Substitutions in an antibody Fv modelled against NirD

The starting design is an antibody Fv whose heavy chain (HC) lies along the N-terminal strand of the nitrite reductase small subunit NirD from Paenibacillaceae, while its light chain (LC) covers a neighboring strand and loops. All structures are predicted, and every outcome is computed from their interfaces rather than measured.

Target: MEQYIVGQISEFPERRGKIFKMGELELAMFKLSDGTVKAVENSCPHKQGKLSEGIVCDGHVYCPLHDWKINLTNGLVQDPDEGCVKTYEVTVESNGNVVLHIDASRLKVS

Starting design: VH: QVQLQESGPGLVAPSQSLSITCTVSGFSLTRYPMNWVRQPPGKGLEWLGMILSSGGALYNSALKSRLSISKDNSKSQVFLKMNSLHTDDTARYYCARMTIFGQEYWGQGTTLTVSS VL: DIVLTQSPASLSASVGETVTITCRASGNISSLDAWYQQKQGKSPQLLVYSADYLADGVPSRFSGSGSGTQYSLKINSLQPEDFGSYYCQHYELSFLTFGGGTKLEIK

Co-folded model of the target and the binder:
Amino acid sequence: MEQYIVGQISEFPERRGKIFKMGELELAMFKLSDGTVKAVENSCPHKQGKLSEGIVCDGHVYCPLHDWKINLTNGLVQDPDEGCVKTYEVTVESNGNVVLHIDASRLKVS
Amino acid sequence: QVQLQESGPGLVAPSQSLSITCTVSGFSLTRYPMNWVRQPPGKGLEWLGMILSSGGALYNSALKSRLSISKDNSKSQVFLKMNSLHTDDTARYYCARMTIFGQEYWGQGTTLTVSS
Amino acid sequence: DIVLTQSPASLSASVGETVTITCRASGNISSLDAWYQQKQGKSPQLLVYSADYLADGVPSRFSGSGSGTQYSLKINSLQPEDFGSYYCQHYELSFLTFGGGTKLEIK
Repeated sequence: MEQYIVGQISEFPERRGKIFKMGELELAMFKLSDGTVKAVENSCPHKQGKLSEGIVCDGHVYCPLHDWKINLTNGLVQDPDEGCVKTYEVTVESNGNVVLHIDASRLKVS
Repeated sequence: QVQLQESGPGLVAPSQSLSITCTVSGFSLTRYPMNWVRQPPGKGLEWLGMILSSGGALYNSALKSRLSISKDNSKSQVFLKMNSLHTDDTARYYCARMTIFGQEYWGQGTTLTVSS
Repeated sequence: DIVLTQSPASLSASVGETVTITCRASGNISSLDAWYQQKQGKSPQLLVYSADYLADGVPSRFSGSGSGTQYSLKINSLQPEDFGSYYCQHYELSFLTFGGGTKLEIK
């Protein structure tokens, strides 16, 4: 696992997701009200809606296309729908650095 | 304190190769991607490529056949190499530290002139 | 690959005027990544990130806006230190690109 500093917690938008793009990897990253940051694949399992554009409420994101509710901690689509998205570990250091923990093989490069 | 400094040969003949080094301090190359950007005299900024924290590199597709980006994490150095130089490669070359919130830290740049 | 087209390419204005610089993307993007200011002979400096957030230390007379394919940088009440060149930037799908730039000159 490699650790990538993606930015400072103060730089994250309060009311919308931030897209992380590196190589072919695209994540939606969300600053939650408790000060934590969650990261999921930026593609809803149904019809590939951009989760970064979804509404976040109570630790869940709602896909903008069909309102599928996705748990940001475990990546599971909530009932009555089915599916999952990959989640990625994010930590916030005491100095405000937001750190993405990822296997380097997931950052496809030429 | 974050600092970036480019160093290179200054003047190079056409068809030869360029090697420029970006030396950084105040952060680890294992934690941040780094960009190379150039600017011809009186013209705009052109992205050349990026080296990821992992050491993988991305390249501007128009220049990819001539570019190589690498680094030495222990020496805090990023390297830009470009082959088959043309006079159109005359520019100021910058390295910059990348985050998803843009590039806040840039070197002062180093000028390359490609001339006979 | 996304192409960013800035307009105008150059602009003359007086101190105290308000100006707007535009950046058009060749296809929809989620959010323009950044605006940079570059003064003559200096490195670029980050002004705006994520379309409309000011970088630390940037005066409030600067503002970014836009969505989809259309983005703008507005400078209210120009000051002498605002003259220089401005670039938009976007990174998507392994490709980082800059707009062609806008040169802002004193009238």

Numbering runs sequentially along each chain, not by an antibody scheme, and residues without an HC or LC label belong to the target. HC Arg31 and HC Ile100 form backbone hydrogen bonds with Ile5 and Val6. LC Tyr91 lies across Lys21 and Met22, and LC Asp52 pairs with Arg16. Each mutant is compared with the template, the best design up to that point.

Mutant 1. Glutamine in place of HC Tyr59, glutamate in place of LC Tyr49 and proline in place of LC Leu93 are together predicted to be damaging. No reliable pose emerges. LC Tyr49 rests against Glu11 in the template, so an acid there may be repelled, although the three effects cannot be separated.

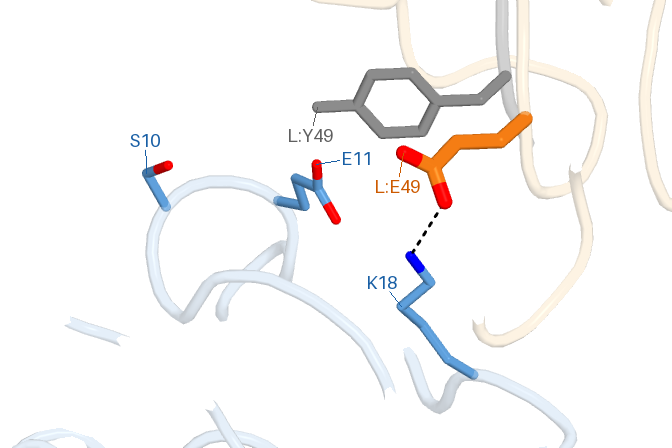
Glutamate in place of LC Tyr49 near Ser10, Glu11 and Lys18, with the old side chain gray, the new one orange and target residues blue. In every panel, a dashed line is a polar contact in that particular model; the text goes by what most predictions agree on, which may be fewer bonds.

Mutant 2. Histidine in place of HC Thr30, alanine in place of HC Phe101 and phenylalanine in place of LC Tyr91 are disfavored by the calculation. The binder's position becomes uncertain. In the template, HC Phe101 in CDR-H3 covers Val6, Gly7, Glu11, Phe12 and Lys18, a surface that alanine is probably too small to span. The other substitutions may also contribute.

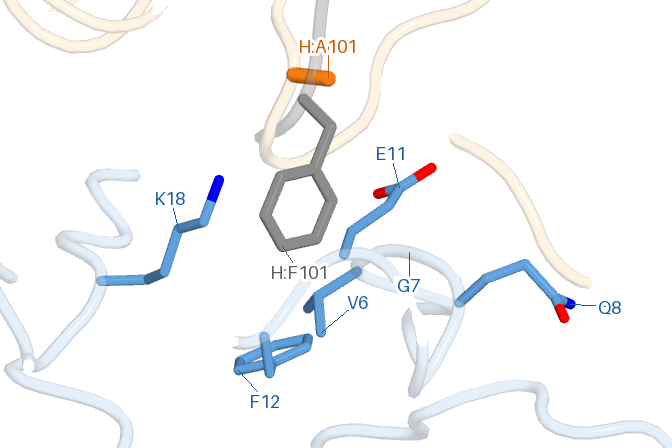
Alanine in place of HC Phe101, with Val6, Gly7, Glu11, Phe12 and Lys18.

Mutant 3. Phenylalanine in place of HC Leu52, arginine in place of LC Ser31 and lysine in place of LC Leu93 are predicted to be advantageous. Where serine made no steady contact, LC Arg31 reaches from CDR-L1 to form a salt bridge with Glu53 and hydrogen bonds to the Gly17 and Ser52 backbones, despite the like charge of nearby Arg16. HC Phe52 keeps the nonpolar contact with Met22 and Val109, and LC Lys93 stays peripheral. The gain belongs to the set, and all three enter the template.

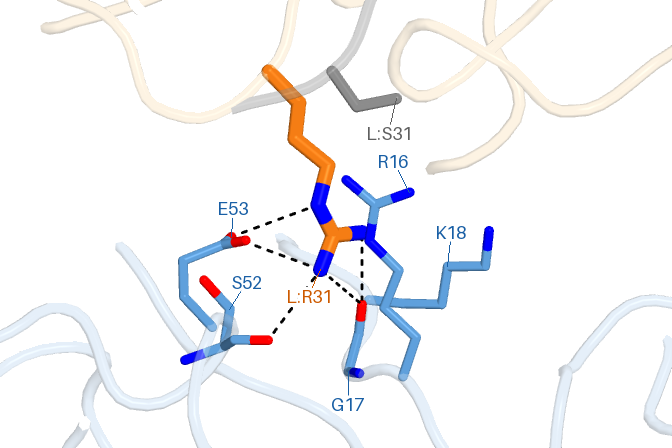
Arginine in place of LC Ser31, with Arg16, Gly17, Ser52 and Glu53.

Mutant 4. The calculation disfavors tyrosine in place of HC Thr30 combined with glutamate in place of LC Ser30 and aspartate in place of LC Tyr91. LC Glu30 gains hydrogen bonds to Asn42 and Ser52 but brings its charge close to Glu26 and Glu53, which may offset them. LC Asp91 holds Lys21 while losing Met22 and Gly23. HC Tyr30, like the threonine, only grazes Gln3.

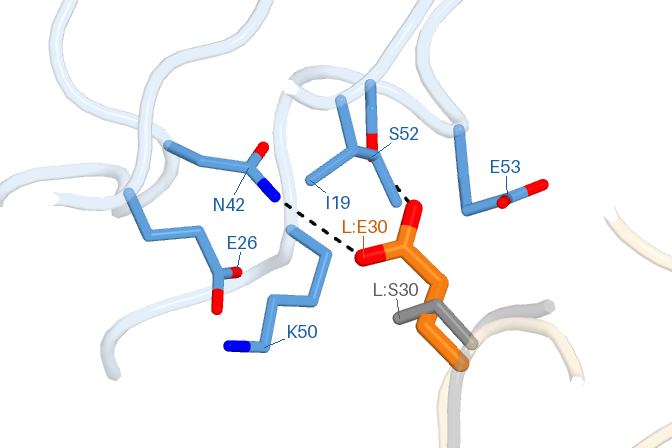
Glutamate in place of LC Ser30, with Glu26, Asn42, Ser52 and Glu53.

Mutant 5. Tyrosine in place of LC Asp52, histidine in place of LC Lys93 and threonine in place of LC Ser94 are predicted to be severely damaging. The complex cannot be modelled with confidence. Tyrosine cannot reproduce the salt bridge to Arg16, and a branched threonine might disturb the hydrogen bonds of LC Ser94 to Gly23 and Glu24.

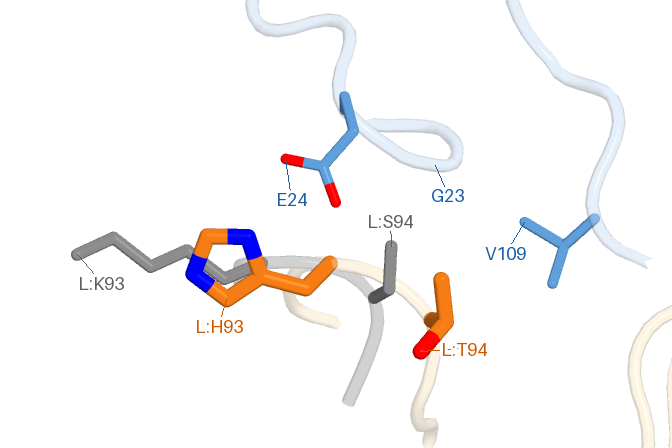
Threonine in place of LC Ser94 and histidine in place of LC Lys93, with Gly23, Glu24 and Val109.

Mutant 6. Lysine in place of both HC Phe52 and HC Ser53, with isoleucine in place of LC Lys93, is strongly disfavored by the calculation. No dependable arrangement is found. The two CDR-H2 positions face Met22, Val109 and Tyr4 in the template, a largely nonpolar patch where burying positive charges is probably costly.

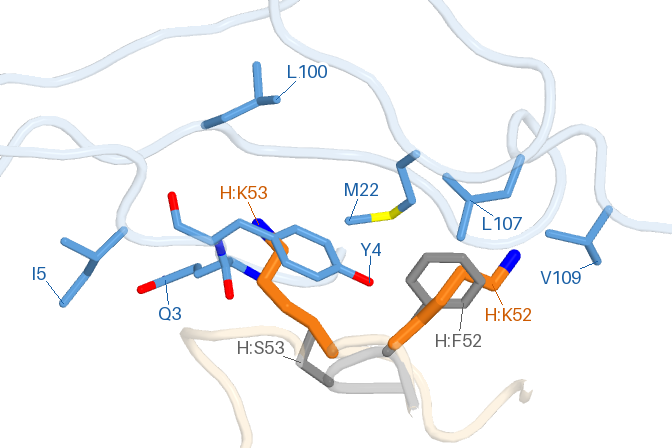
Lysines in place of HC Phe52 and HC Ser53, laid onto the template's pose, with Tyr4, Met22 and Val109.

Mutant 7. Glutamine in place of LC Ser94 is predicted to be damaging on its own. The serine in CDR-L3 sits against Gly23, bonding backbone to backbone, and also hydrogen-bonds to Glu24. The longer glutamine may not fit so close to this loop, but its pose is too uncertain to show a clash.

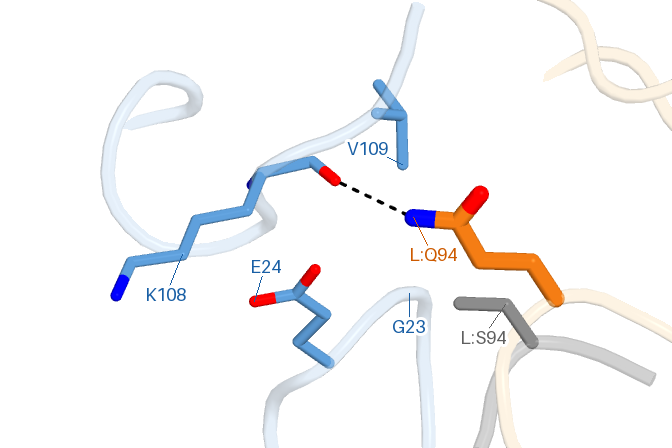
Glutamine in place of LC Ser94, with Gly23, Glu24, Lys108 and Val109.

Mutant 8. With tyrosine in place of HC Phe52, glutamate in place of LC Asp52 and methionine in place of LC Glu92, the design is predicted to be severely damaged. Its placement is unresolved. The substitutions add a hydroxyl near Met22 and Val109, lengthen the acid paired with Arg16 and remove a negative charge near Lys21. Any of these could be responsible.

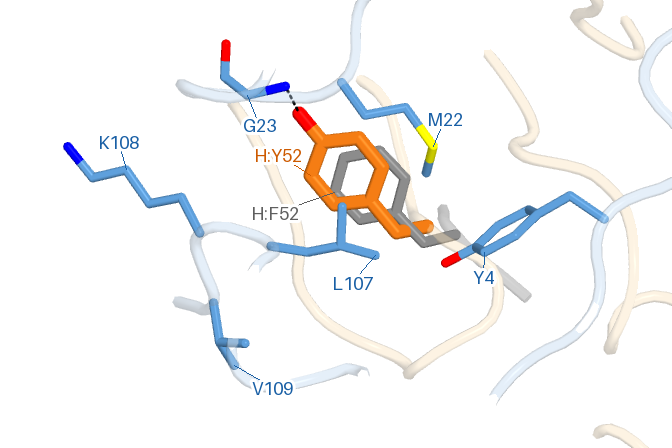
Tyrosine in place of HC Phe52, with Tyr4, Met22, Leu107 and Val109.

Mutant 9. Tyrosine in place of LC Arg31 is predicted to be tolerated, with essentially no change. The Glu53 salt bridge disappears, as does the close approach to Arg16. The ring instead lies against Lys18 and Ile19, and the residue hydrogen-bonds to the Ile19 backbone. The two sets of contacts appear roughly equivalent, and the template keeps arginine.

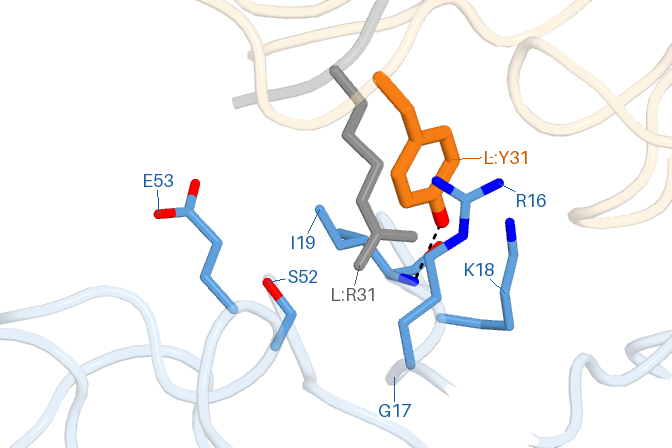
Tyrosine in place of LC Arg31, with Arg16, Lys18, Ile19 and Glu53.

Mutant 10. Phenylalanine in place of HC Ile100 is favored by the calculation. Isoleucine contacts Val6, Phe12, Lys18 and Phe20 and bonds to the Val6 backbone, whereas phenylalanine gives these up and leans on Lys21. That exchange does not obviously explain the gain. It may come from a resettling of CDR-H2, where HC Phe52 now reaches Leu107 and HC Ser53 hydrogen-bonds to Glu2 and Tyr4. The substitution is carried forward.

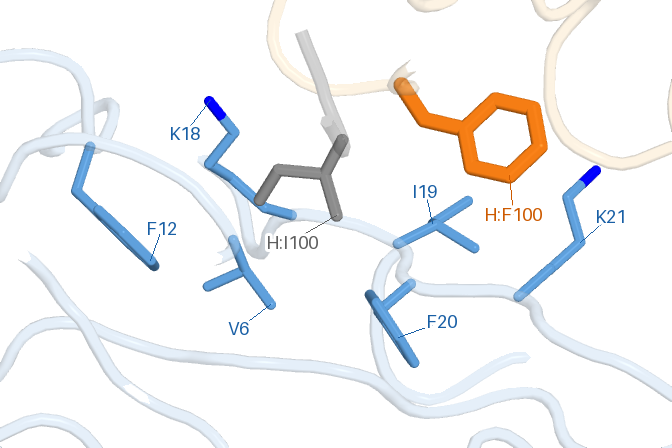
Phenylalanine in place of HC Ile100, with Val6, Phe12, Lys18, Phe20 and Lys21.

Mutant 11. Glycine in place of HC Ser54, valine in place of HC Ala57 and glycine in place of LC Ser30 are strongly disfavored by the calculation. No trustworthy pose results. In the template, HC Ser54 hydrogen-bonds to Glu2, the HC Ala57 backbone bonds to Ser110, and LC Ser30 makes only marginal contact. These contacts do not identify a single cause.

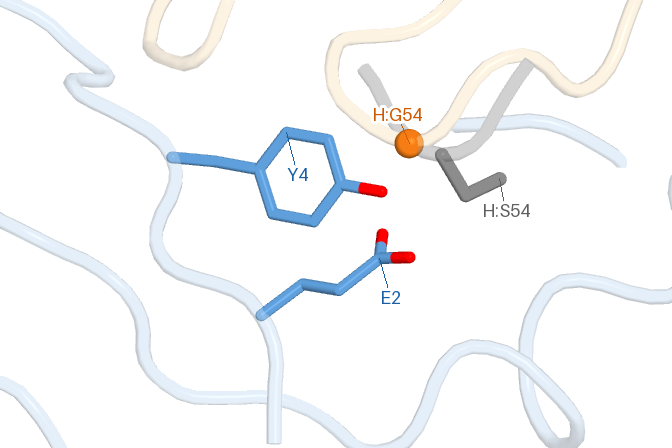
Glycine in place of HC Ser54, with Glu2 and Tyr4.

Mutant 12. Methionine in place of HC Gln103, glutamine in place of LC Tyr91 and alanine in place of LC Ser94 are predicted to be damaging. HC Met103 loses the hydrogen bond to Glu11, and LC Ala94 loses those to Gly23 and Glu24. LC Gln91 retains Lys21 but leaves Met22 and Gly23. The combined loss of polar contacts is a plausible explanation.

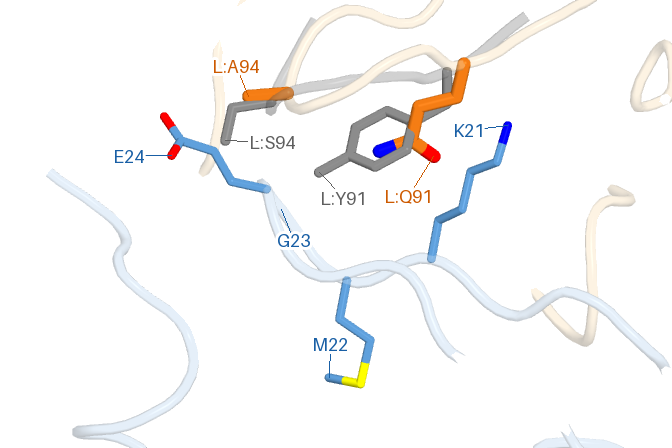
Glutamine in place of LC Tyr91 and alanine in place of LC Ser94, with Lys21, Met22, Gly23 and Glu24.

Mutant 13. The calculation strongly disfavors alanine in place of HC Thr99, histidine in place of HC Phe100 and phenylalanine in place of LC Tyr53. The mutant has no well-defined position. The more polar histidine may suit the hydrocarbon stem of Lys21 less well. However, HC Thr99 brushes Val6 and LC Tyr53 rests on Pro13 and Arg16, so those changes could also matter.

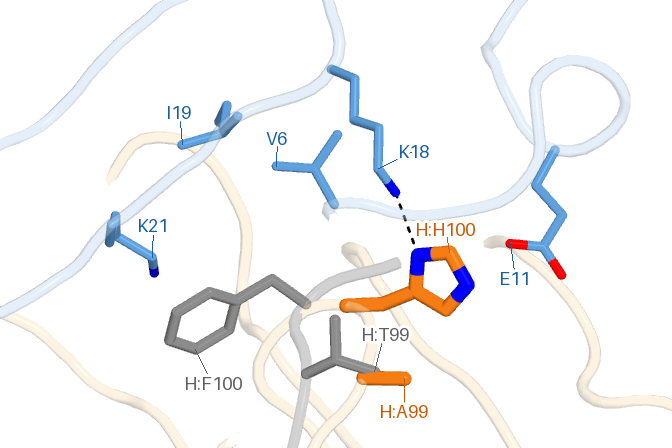
Histidine in place of HC Phe100 and alanine in place of HC Thr99, with Val6, Lys18 and Lys21.

Mutant 14. Threonine in place of HC Arg31 is predicted to be damaging. This CDR-H1 position keeps its backbone hydrogen bond and close contact with Ile5, but loses the salt bridge to Glu93 and the hydrogen bond to Gln3. Because nothing else is substituted, the result suggests that arginine's reach and charge contribute beyond the backbone pairing.

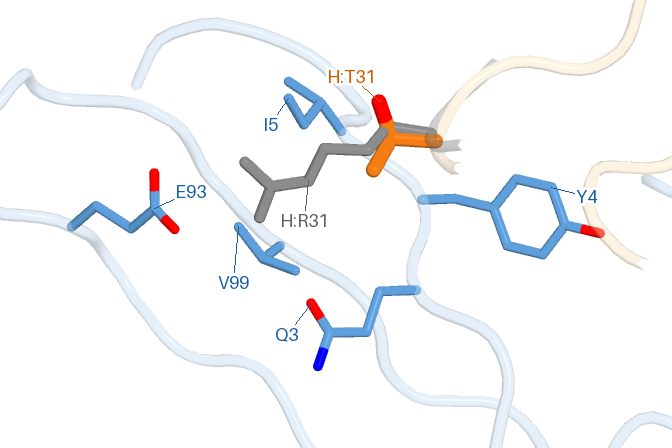
Threonine in place of HC Arg31, with Gln3, Ile5 and Glu93.

Mutant 15. By itself, glutamine in place of LC Tyr91 is predicted to be tolerated, leaving the design about level with the template. Contact with Lys21 persists, including the backbone hydrogen bond, while contacts with Met22 and Gly23 are lost. The ring thus seems dispensable, and the decline of mutant 12 more likely involves its other substitutions. The template retains tyrosine.

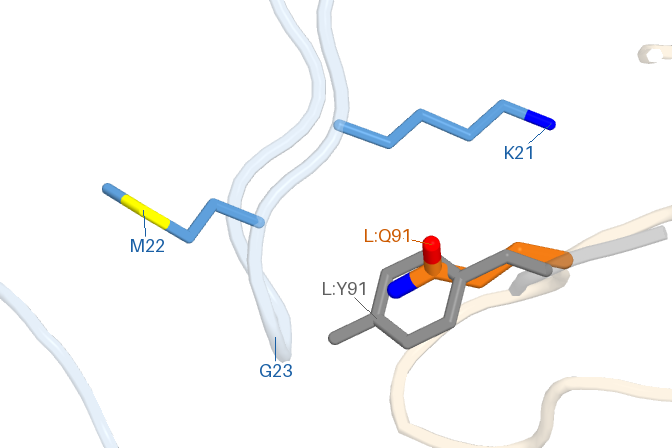
Glutamine in place of LC Tyr91, with Lys21, Met22 and Gly23.

Mutant 16. Leucine in place of HC Pro33, glycine in place of HC Ser54 and asparagine in place of LC Ser94 are favored by the calculation. HC Leu33 draws away from Tyr4 and Met22, HC Gly54 gives up the Glu2 hydrogen bond, and HC Ser53 trades Glu2 for the Gln3 backbone. LC Asn94 loses the backbone bonds but still touches Gly23 and hydrogen-bonds to Glu24. These mostly reduced contacts do not explain the gain. The same glycine appears in mutant 11, so its effect is either dependent on context or outweighed by its partners. All three join the template.

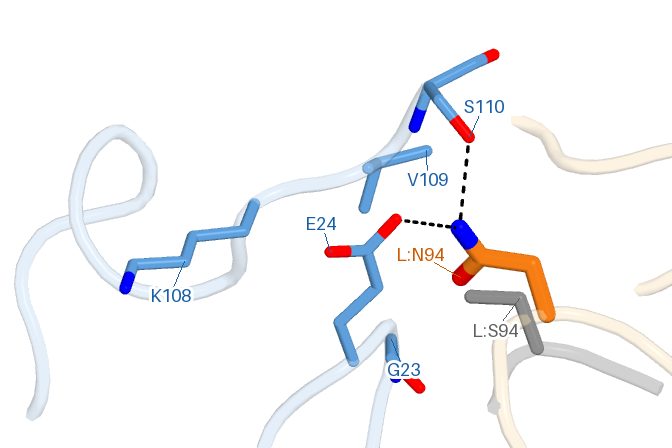
Asparagine in place of LC Ser94, with Gly23, Glu24 and Val109.

Mutant 17. Threonine in place of HC Arg31, valine in place of HC Ser53 and glutamine in place of LC Tyr91 are predicted to be damaging. HC Thr31 again forfeits Glu93 and Gln3, and LC Gln91 again keeps only Lys21. HC Val53 retains Tyr4 and touches Glu2 but loses the bond to the Gln3 backbone. Mutants 14 and 15 point to loss of the arginine as a likely cause, leaving the valine's share unknown.

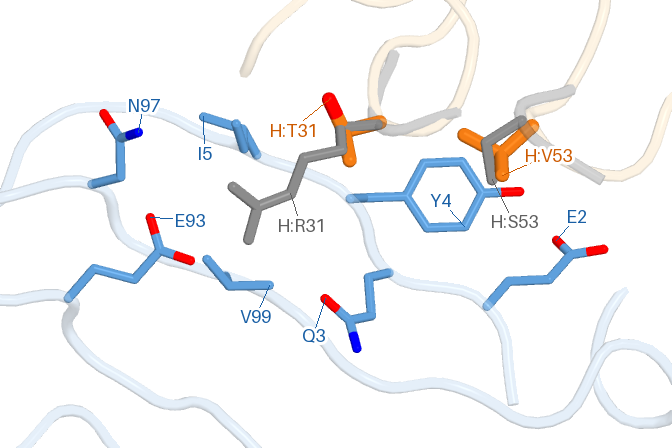
Threonine in place of HC Arg31 and valine in place of HC Ser53, with Glu2, Gln3, Tyr4, Ile5 and Glu93.

The best design is mutant 16, which differs from the start by HC Leu33, HC Phe52, HC Gly54, HC Phe100, LC Arg31, LC Lys93 and LC Asn94. It is strongly favored over the starting design by the calculation, although its predicted interface is only moderately confident.

Final design: VH: QVQLQESGPGLVAPSQSLSITCTVSGFSLTRYLMNWVRQPPGKGLEWLGMIFSGGGALYNSALKSRLSISKDNSKSQVFLKMNSLHTDDTARYYCARMTFFGQEYWGQGTTLTVSS VL: DIVLTQSPASLSASVGETVTITCRASGNISRLDAWYQQKQGKSPQLLVYSADYLADGVPSRFSGSGSGTQYSLKINSLQPEDFGSYYCQHYEKNFLTFGGGTKLEIK

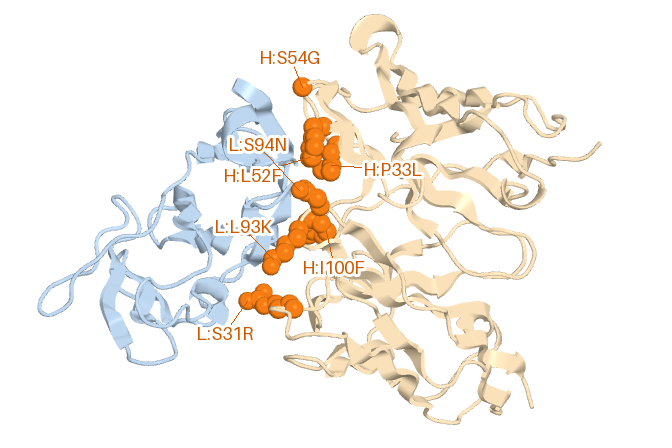
The final complex, with the target pale blue, the binder pale orange and side chains that differ from the start as orange spheres.

On the heavy chain, the predictions favor arginine at HC 31, pairing with the Ile5 backbone while reaching Gln3 and Glu93, and phenylalanine at HC 100, against Lys21. Single substitutions support both choices. Evidence from combined substitutions also points to nonpolar rings at HC 52, over Met22 and Val109, and at HC 101, over Val6 and Phe12, with hydrogen-bonding side chains at HC 53 and HC 103.

On the light chain, the favored design sets LC Asp33 and LC Asp52 against Lys21 and Arg16. LC 31 accepts arginine or tyrosine, and LC 91 accepts tyrosine or glutamine, both of which keep the backbone bond to Lys21. At LC 94, the predictions favor a compact polar residue, serine or asparagine, that can hydrogen-bond to Glu24. They argue against glutamine there and against threonine at HC 31. More tentatively, they disfavor positive charge on the Tyr4 and Met22 patch and added acids beside Glu11, Glu26 or Glu53.